The starting design was a 78-residue minibinder with four helices, modelled against the bacterial protein RacD1.

Target sequence: MTCKAEKIVGILGGMGPEATVDLMQRIISLTPATDDLDHIRCIVDNNPKVPSRIKAIIEGIGEDPGPCMADMGRRLETWGADFLVIACNTAHHYYQAVQDAVNIPVIHIVGLVTDHLIQKYPEHKKIGMLASPAVAMTGLYTKRFQSKGLIDIWPKPEVQQQMLEVIKSVKKGESGPEVTNRYKNICRHLAEQGATLAVVACTELSALDCNLPIPAVDAAQVLAQEIVDVAKNRKPLVTYI

Starting binder sequence: MEVYTLEDFEKMSYEEFKEVFLDRVGNWFKQVFGLSEEAGRKLAEYWFNFFMKTNGLSNKEVIQELYFLFDGDKSFLN

Modelled complex:
């Protein structure tokens, strides 16, 4: 009964591979389990070979990632996934290509986070973004927030450079007081621009254990909790528009 | 659309590289944000200045940073 009643998540991953492993770790940590049988079946395509759209935009030549990601989705569905997730914010530019290729629901992380903010934090309209410049450049959060009456607040250029330096420091294994104090100061900068709540949309930033000057919502944690809730039949699959 | 290699970008003048960046990234922003051509180029100029002026990157380094941010970033959310 439990194995048949539970849903199997298919993960379009590899963009990047460490972020995919981090999502799997969060799913395990959030699953109430007394033995291995209680854990969720994940089918993961950890594919770092997905083509770069930036190469096509800037260099004028390159493969479209859409068909590759659609193929990943189809294969995960064929393997028995009951719903899909894309373990990468910027890859959600191709969300529709994946959703169109399959008959099972694809969770949209940006839509999910936006709905979570509205439901759990209805008093907060100005949201500080703790993320890399890549997330800003895709426009995914900006477009979704505008459609739902939220305002995304981003660091000014000099502070955005400091954020990139923090991210790179964490990738090198640095997480001491110098790094965490800089991170807190960046968050304070967002608060000074009127942000009352932050979204952490970067795995490296999630790894920093520090008190931020405003409350923060971790996008990866929201996704992992949704995966567990859907897979355990605690929540129906819904369209994220 | 003309195809450029990394070596081609490296050989461009500042002004040549700026125009290619504003054209291509501006068009991308036009499509992504639903902007006018002028507004898309203005947003692209913001990011061009972020890379070239604020970060002090060369033409080649801007292209490499874009690859790092979108292709080589191990962050879950990039």
């Amino acid at each position: 009964m439990t194995c048949k009643a539970e849903k199997i998540v298919g993960i379009l991953g590899g963009m990047g591979p460490e972020a995919t492993v981090d999502l799997m770790q969060r799913i395990i940590s959030l699953t109430p389990a007394t033995d291995d049988l209680d854990h969720i079946r994940c089918i993961v395509d950890n594919n770092p070979k997905v083509p770069s759209r930036i190469k096509a935009i800037i260099e004028g030549i390159g493969e479209d990632p859409g068909p590759c990601m659609a193929d990943m989705g189809r294969r995960l569905e064929t393997w028995g996934a009951d719903f899909l997730v894309i373990a990468c914010n910027t890859a959600h530019h191709y969300y529709q290509a994946v959703q169109d290729a399959v008959n099972i629901p694809v969770i949209h992380i940006v839509g999910l986070v936006t709905d979570h903010l509205i439901q759990k934090y209805p008093e907060h309209k100005k949201i500080g973004m703790l993320a890399s410049p890549a997330v800003a450049m895709t426009g995914l959060y900006t477009k979704r927030f505008q459609s739902k009456g939220l305002i995304d607040i981003w660091p000014k250029p000099e502070v955005q450079q400091q954020m990139l330096e923090v991210i790179k420091s964490v990738k090198k294994g640095e997480s001491g007081p110098e790094v965490t104090n800089r991170y807190k100061n960046i968050c304070r900068h967002l608060a000074e621009q009127g942000a009352t709540l932050a979204v952490v949309a970067c795995t490296e930033l999630s790894a920093l254990d520090c008190n931020l000057p405003i409350p923060a919502v971790d996008a990866a944690q929201v996704l992992a909790q949704e995966i567990v809730d859907v897979a355990k039949n605690r929540k129906p699959l819904v369209t994220y528009i | 659309m003309e195809v450029y290699t990394l070596e081609d970008f490296e050989k461009m003048s500042y002004e040549e590289f700026k125009e290619v960046f504003l054209d291509r990234v501006g068009n991308w922003f036009k499509q992504v944000f639903g902007l006018s051509e002028e507004a898309g180029r203005k947003l692209a100029e913001y990011w061009f200045n972020f890379f070239m002026k604020t970060n002090g990157l060369s033409n080649k380094e801007v292209i490499q940073e874009l690859y790092f941010l979108f292709d080589g970033d191990k962050s879950f959310l990039n």

The binder's second and fourth helices lay against the target's Ile54, Ile57 and Ile58. Its aromatic residues Trp28, Phe29, Trp47, Phe51 and Phe70 gathered around the target's Met137, while its third helix reached the target's Pro157 and Gln161. At the edges, the binder's Glu65 and Lys74 formed salt bridges with the target's Lys168 and Glu18, respectively.

All structures and binding outcomes here came from prediction, not measurement. Each variant was built from the best design so far, the incumbent, and compared with it. Swaps always name binder positions.

## Variant 1: W47L, F50D, F68N

These swaps removed three aromatic side chains. Trp47 had touched the target's Pro133, Ala136 and Met137; Phe50 its Pro133, Pro157, Gln160 and Gln161; and Phe68 its Lys168 and Lys171. Under this variant, predicted interaction with the target was essentially unaffected, and the starting design remained the incumbent.

Leu47 and Asn68 found no steady partners, and Asp50 only grazed the target's Gln161. The binder shifted, however, gaining a hydrogen bond from its Gln31 to the target's Arg53 and new packing on the target's isoleucines, which may have offset the losses.

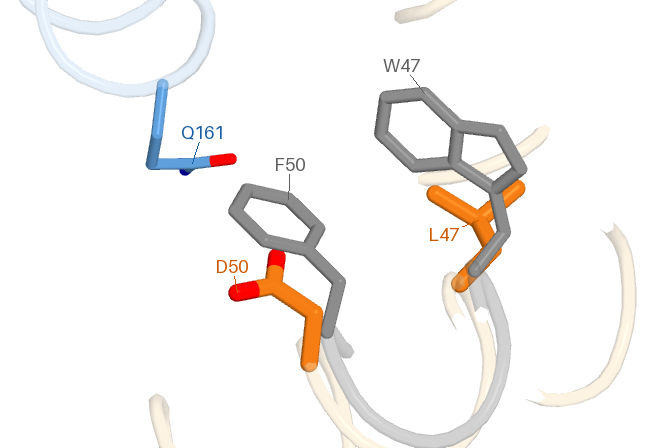
F50D and W47L near the target's Gln161, with the old binder laid onto the new pose, old side chains in gray, new ones in orange and target residues in blue. Throughout, dashed lines are the polar contacts of just the one model drawn; the text goes by what most predictions agree on, which may be fewer bonds.

## Variant 2: W28F, K42D, T54I

Trp28 had rested on the target's Ile57 and Met137, and Thr54 on its Pro157, Glu158 and Gln161; Lys42 had no steady target contact. Judged against the incumbent, these swaps conferred improved predicted binding, and all three were carried forward.

Phe28 packed on the target's Arg53, Ile54 and Ile57, and the binder's Gln31 gained a hydrogen bond to that arginine. Asp42 still had no partner, and the binder's new Ile54 only brushed the target's Gln161. The smaller ring at position 28 may have seated the second helix better, though no swap was tested alone.

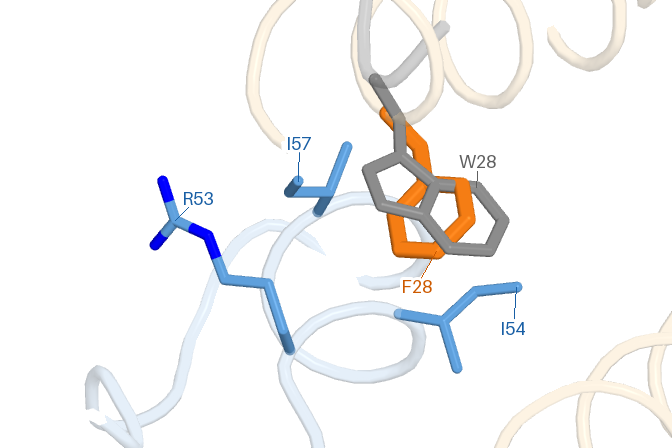
W28F beside the target's Arg53, Ile54 and Ile57, with the old binder laid onto the new pose.

## Variant 3: Q31Y

Gln31 had supplied that hydrogen bond to the target's Arg53. Introducing Q31Y brought a decline in predicted binding, and the swap was dropped.

Tyr31 lost the bond and scarcely reached the target's His93. Glutamine's flexible amide can accept a hydrogen bond from arginine, and the bulky ring probably could not place its hydroxyl to do likewise.

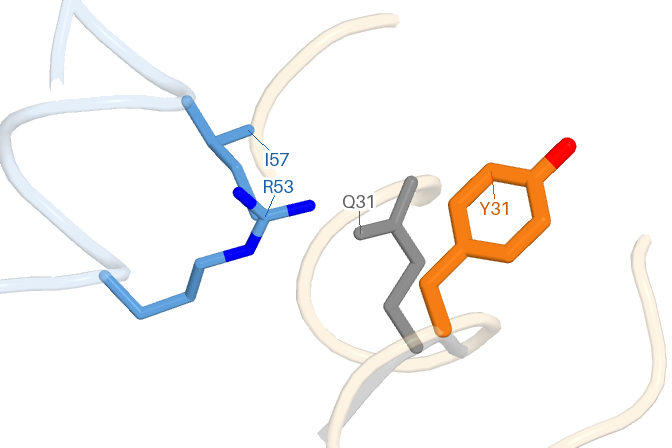
Q31Y with the target's Arg53 and Ile57.

## Variant 4: F68L, K74F, F76I

Phe68 had lain against the target's Leu164, Lys168 and Lys171, and Lys74 against its Glu18. Phe76 had packed on the target's Thr90 and Ala134 and made a backbone hydrogen bond with its Asn89. Under this variant, interaction was predicted to be disfavoured, so the incumbent stayed.

Leu68 lost steady contact and Ile76 only skimmed the target's Ala201 and Cys202. Phe74 settled on the target's Ser132, Ile167 and Lys171, apparently without compensating. Blame could not be assigned, particularly since variant 1 had lost Phe68 with no net cost.

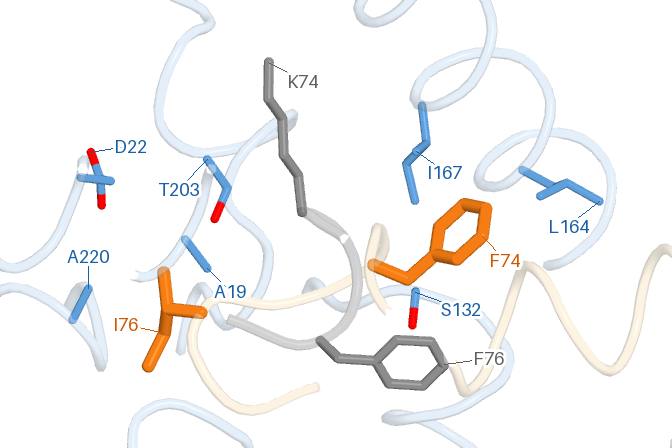
F76I and K74F among target residues including Ser132, Leu164 and Ile167, with the old binder laid onto the new pose.

## Variant 5: N27S

Asn27 had only brushed the target's Ile57. Against the incumbent, N27S conferred no real change in computed binding and was not kept.

Ser27 brushed the same residue. One small polar side chain could apparently replace another at this peripheral position.

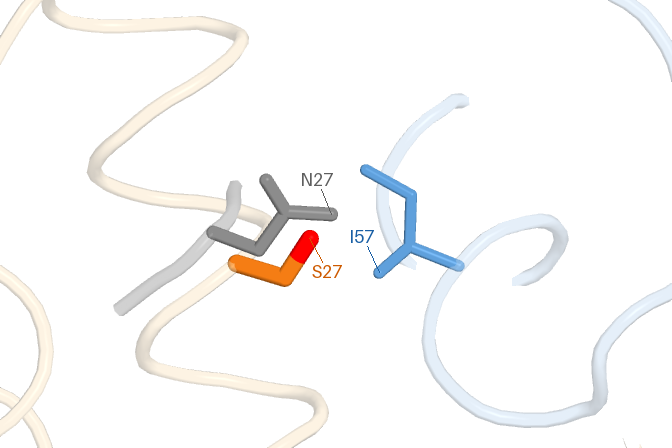
N27S beside the target's Ile57.

## Variant 6: L77I

Leu77, in the binder's tail, had packed on the target's Ala19 and Ala87. Introducing L77I gave no appreciable shift in predicted binding, and leucine stayed.

Ile77 made only glancing contact with the target's Asn89, Ala201 and Ala220. That the original packing was so easily surrendered suggested it had contributed little.

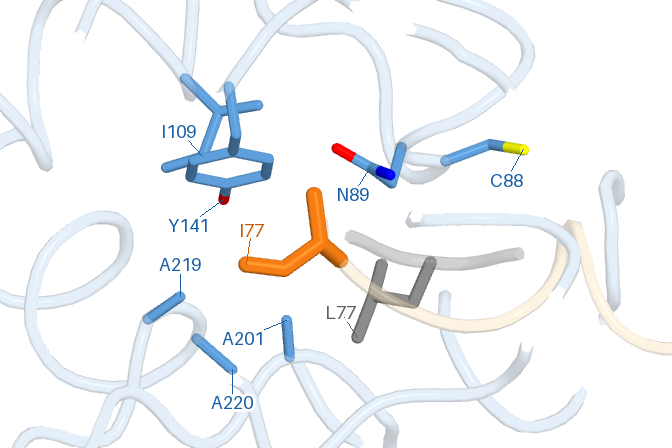
L77I among target residues including Asn89, Ala201 and Ala220.

## Variant 7: F9I, Y67F, K74R

Phe9 had touched the target's Ile58, and Lys74 its Glu18. Tyr67 had packed on the target's Ile54, Lys55, Ile58 and Glu59, also hydrogen-bonding to the glutamate. Under these swaps, predicted interaction was strongly disfavoured, and the variant was discarded.

The binder could no longer be placed reliably, so no new contacts could be read. Phenylalanine lacks tyrosine's hydroxyl, making loss of the Glu59 bond a plausible cause, but either other swap could have contributed.

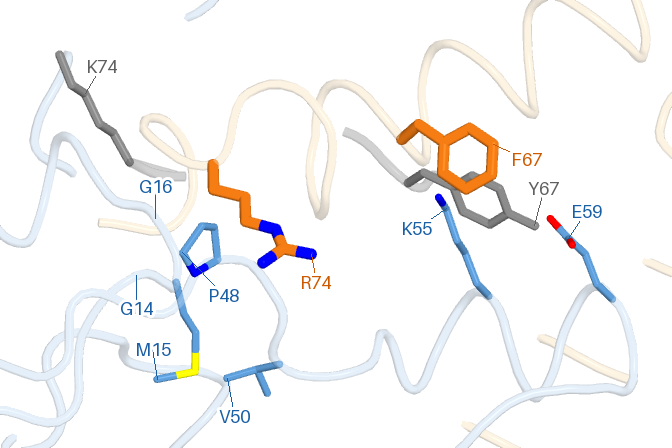
K74R and Y67F with target residues including Pro48, Val50, Lys55 and Glu59, the variant laid onto the earlier pose.

## Variant 8: F33R

Phe33 had packed on the target's Thr138. Compared with the incumbent, F33R conferred improved modelled binding and was carried forward.

Arg33 kept that contact, extended to the target's Gly139 and hydrogen-bonded to the backbone of its Met137. Arginine probably suited this spot because its long stem can pack while its tip donates to a backbone carbonyl, something phenylalanine cannot do.

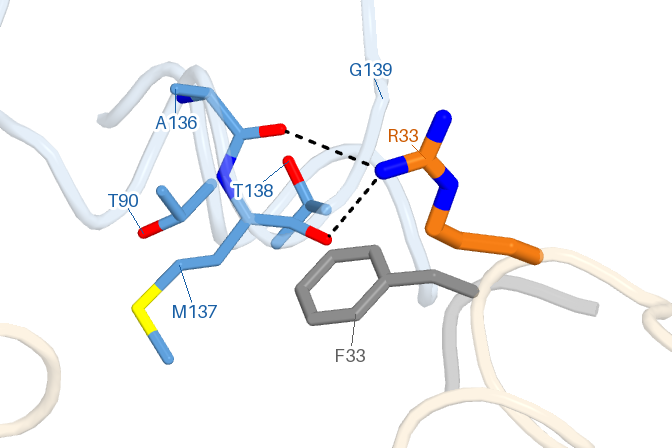
F33R beside the target's Met137, Thr138 and Gly139.

## Variant 9: E2K, V25I, N55A

Glu2 had grazed the target's Glu59 and Gly60, Val25 had only just reached its Ile58, and Asn55 had packed on its Gln161. Introducing the three swaps brought an improvement in predicted binding, and this variant became the incumbent.

Ile25, one carbon larger than valine, now packed on the target's Ile58. Lys2 remained peripheral, and Ala55 retained only a light touch on the target's Gln161. Fuller hydrophobic packing may have helped, as may removing a negative charge near the target's Glu59; their shares could not be separated.

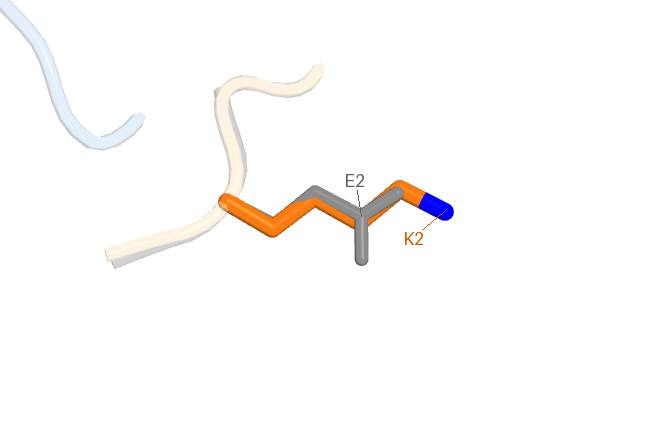
E2K, with no target residue close enough to be drawn.

## Variant 10: V3A

Val3 had packed on the target's Ile61. Under V3A, predicted interaction was about the same, and valine was retained.

Ala3 only skimmed the target's Glu59 and Ile61, suggesting that this side-chain contact at the rim mattered little.

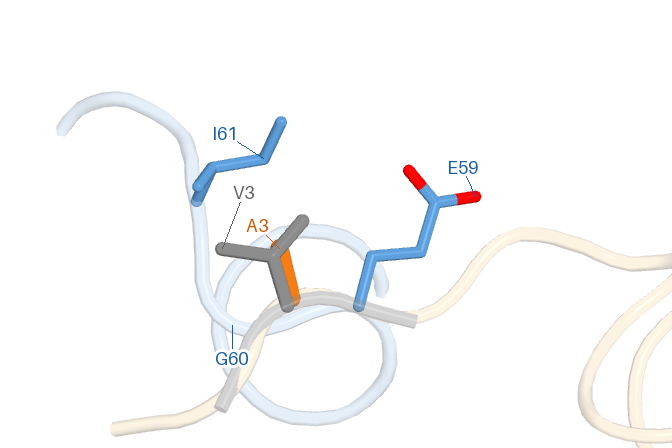
V3A near the target's Glu59, Gly60 and Ile61.

## Variant 11: F76Y

In the current incumbent, Phe76 had moved to lie against the target's Lys171. Judged against that design, F76Y conferred improved predicted binding and was adopted.

Tyr76 hydrogen-bonded to the target's Lys168. The binder's Leu77 now packed on the same lysine, and its Lys74 on the target's Lys171. The added hydroxyl may have given a mobile tail a polar anchor.

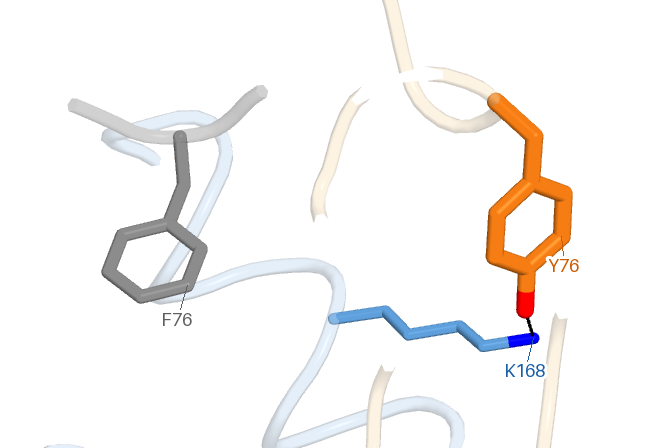
F76Y beside the target's Lys168, with the old binder laid onto the new pose.

## Variant 12: F9H, R33Y, K74R

Phe9 had packed on the target's Ile58, and Arg33 had bonded to its Met137 backbone while touching Thr138 and Gly139. Lys74 had formed a salt bridge with the target's Glu18 and lain against its similarly charged Lys171. Introducing these swaps produced a decline in computed binding, and none was kept.

Each newcomer hydrogen-bonded to the target's backbone: His9 at Ile58, Tyr33 at Ala136, and Arg74 at Pro48 and Val50. However, the salt bridge vanished, Arg74 approached the target's positive Arg53, and the binder's Arg24 and Ile25 lost their packing on Ile58. These costs presumably outweighed the new bonds.

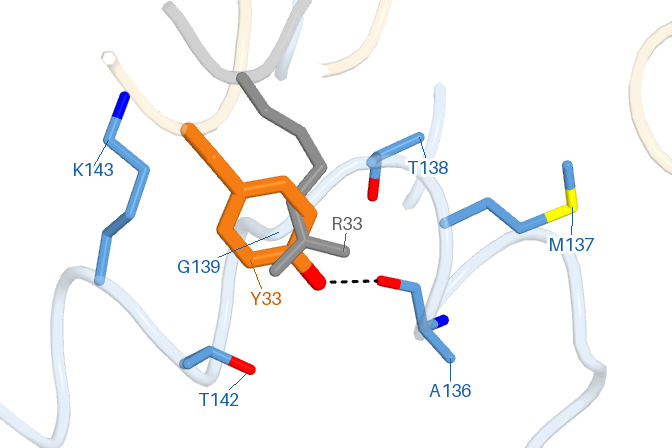
R33Y with target residues including Ala136, Met137, Gly139 and Thr142.

## Variant 13: R24E

Arg24 had packed on the target's Ile57 and Ile58 and hydrogen-bonded to the backbone of both. Under R24E, predicted interaction was heavily disfavoured, so arginine stayed.

Glu24 hardly reached the target's Ile57, and the binder's Phe28 lost contact with the target's Arg53. A carboxylate cannot donate hydrogen bonds to backbone carbonyls, and its charge may also have been unwelcome near the target's Glu59. This lone swap marked Arg24 as a likely anchor.

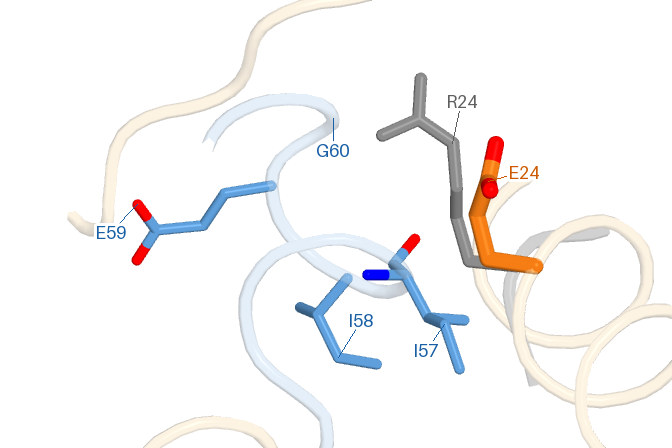
R24E beside the target's Ile57, Ile58, Glu59 and Gly60.

## Variant 14: K30Q

Lys30 had made no steady contact with the target. Relative to the incumbent, K30Q conferred no evident change in predicted binding and was set aside.

Gln30 found no partner either, consistent with a position outside the interface.

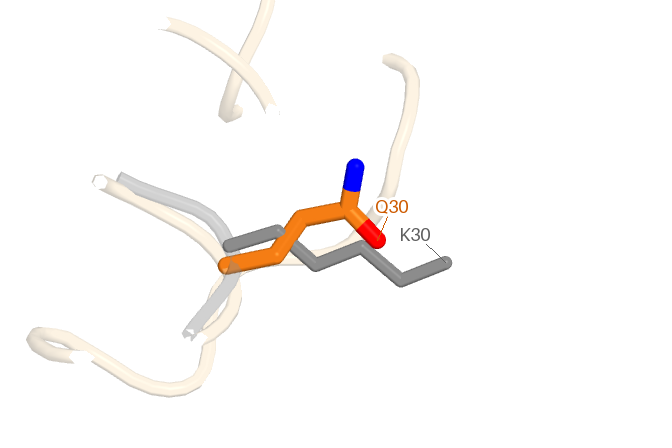
K30Q, with no target residue near enough to be shown.

## Variant 15: F50S, F51E, L77F

Phe50 had covered the target's Pro157, Gln160 and Gln161, Phe51 its Met137, and Leu77 its Lys168. Introducing these swaps brought a steep decline in predicted binding, and the incumbent stood.

The binder shifted. Ser50 and Glu51 only grazed the area around the target's Gln161, and Phe77 had no steady contact. Exchanging a ring against methionine for a charged side chain was a plausible cause, especially as variant 1 had tolerated a polar residue at position 50, but F51E was never isolated.

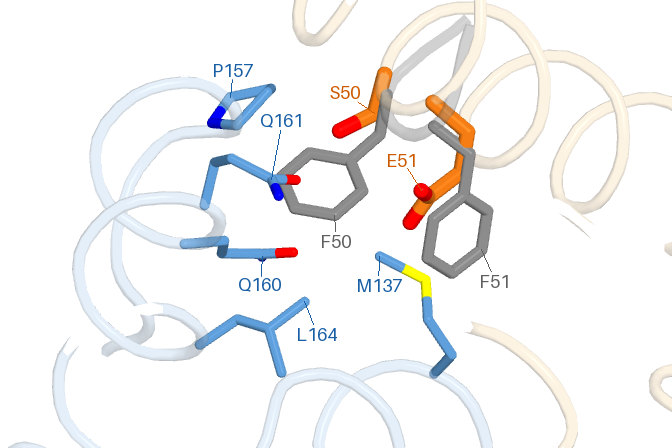
F50S and F51E near the target's Met137, Pro157, Gln160 and Gln161.

## Variant 16: R24L, F50Y, L66F

Arg24 had gripped the target's Ile57 and Ile58, Phe50 had covered its Pro157, Gln160 and Gln161, and Leu66 had bridged its Ile58 and Met137. Under this variant, predicted interaction was sharply disfavoured, and the swaps were rejected.

Leu24 packed on both isoleucines but made no hydrogen bonds. Tyr50 gained bonds to the target's Gln161, and Phe66 traded the target's Ile58 for its Ile54. Together with R24E, this suggested that packing alone could not replace arginine's backbone bonds, although the other swaps may have shared the blame.

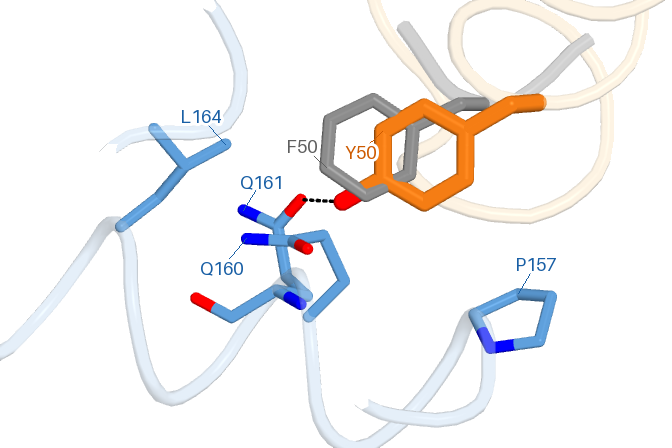
F50Y with the target's Pro157, Gln160, Gln161 and Leu164.

## What the predictions favored

The best design was variant 11, carrying E2K, V25I, W28F, F33R, K42D, T54I, N55A and F76Y. Its interface was modelled confidently, and its predicted binding was far better than the starting design's.

Final binder sequence: MKVYTLEDFEKMSYEEFKEVFLDRIGNFFKQVRGLSEEAGRDLAEYWFNFFMKIAGLSNKEVIQELYFLFDGDKSYLN

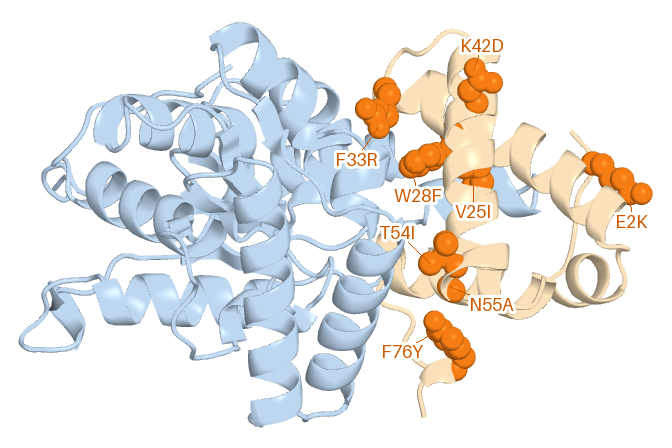
The final complex, with the target pale blue, the binder pale orange and side chains differing from the start as orange spheres.

The favored design covered two hydrophobic patches. The binder's Phe9, Ile25, Phe28 and Ile63 lay on the target's Ile54–Ile58 stretch, its Phe29, Trp47 and Phe51 lay on the target's Met137, and its Leu66 and Phe70 spanned both. Most of this packing was never tested one swap at a time.

The clearest evidence concerned the surrounding polar contacts. Predictions favored arginine at binder positions 24 and 33 to bond to the target's backbone, glutamine at 31 for the target's Arg53, and tyrosine at 76 for its Lys168. The binder's Tyr67 and Lys74 also seemed worth keeping, though they were only changed in combination. Positions 3, 27, 30 and 77 tolerated modest swaps.

The predictions argued against an acid at position 24, tyrosine at 31 and, less certainly, charge against the target's Met137. New hydrogen bonds were not enough when established anchors were lost along the way.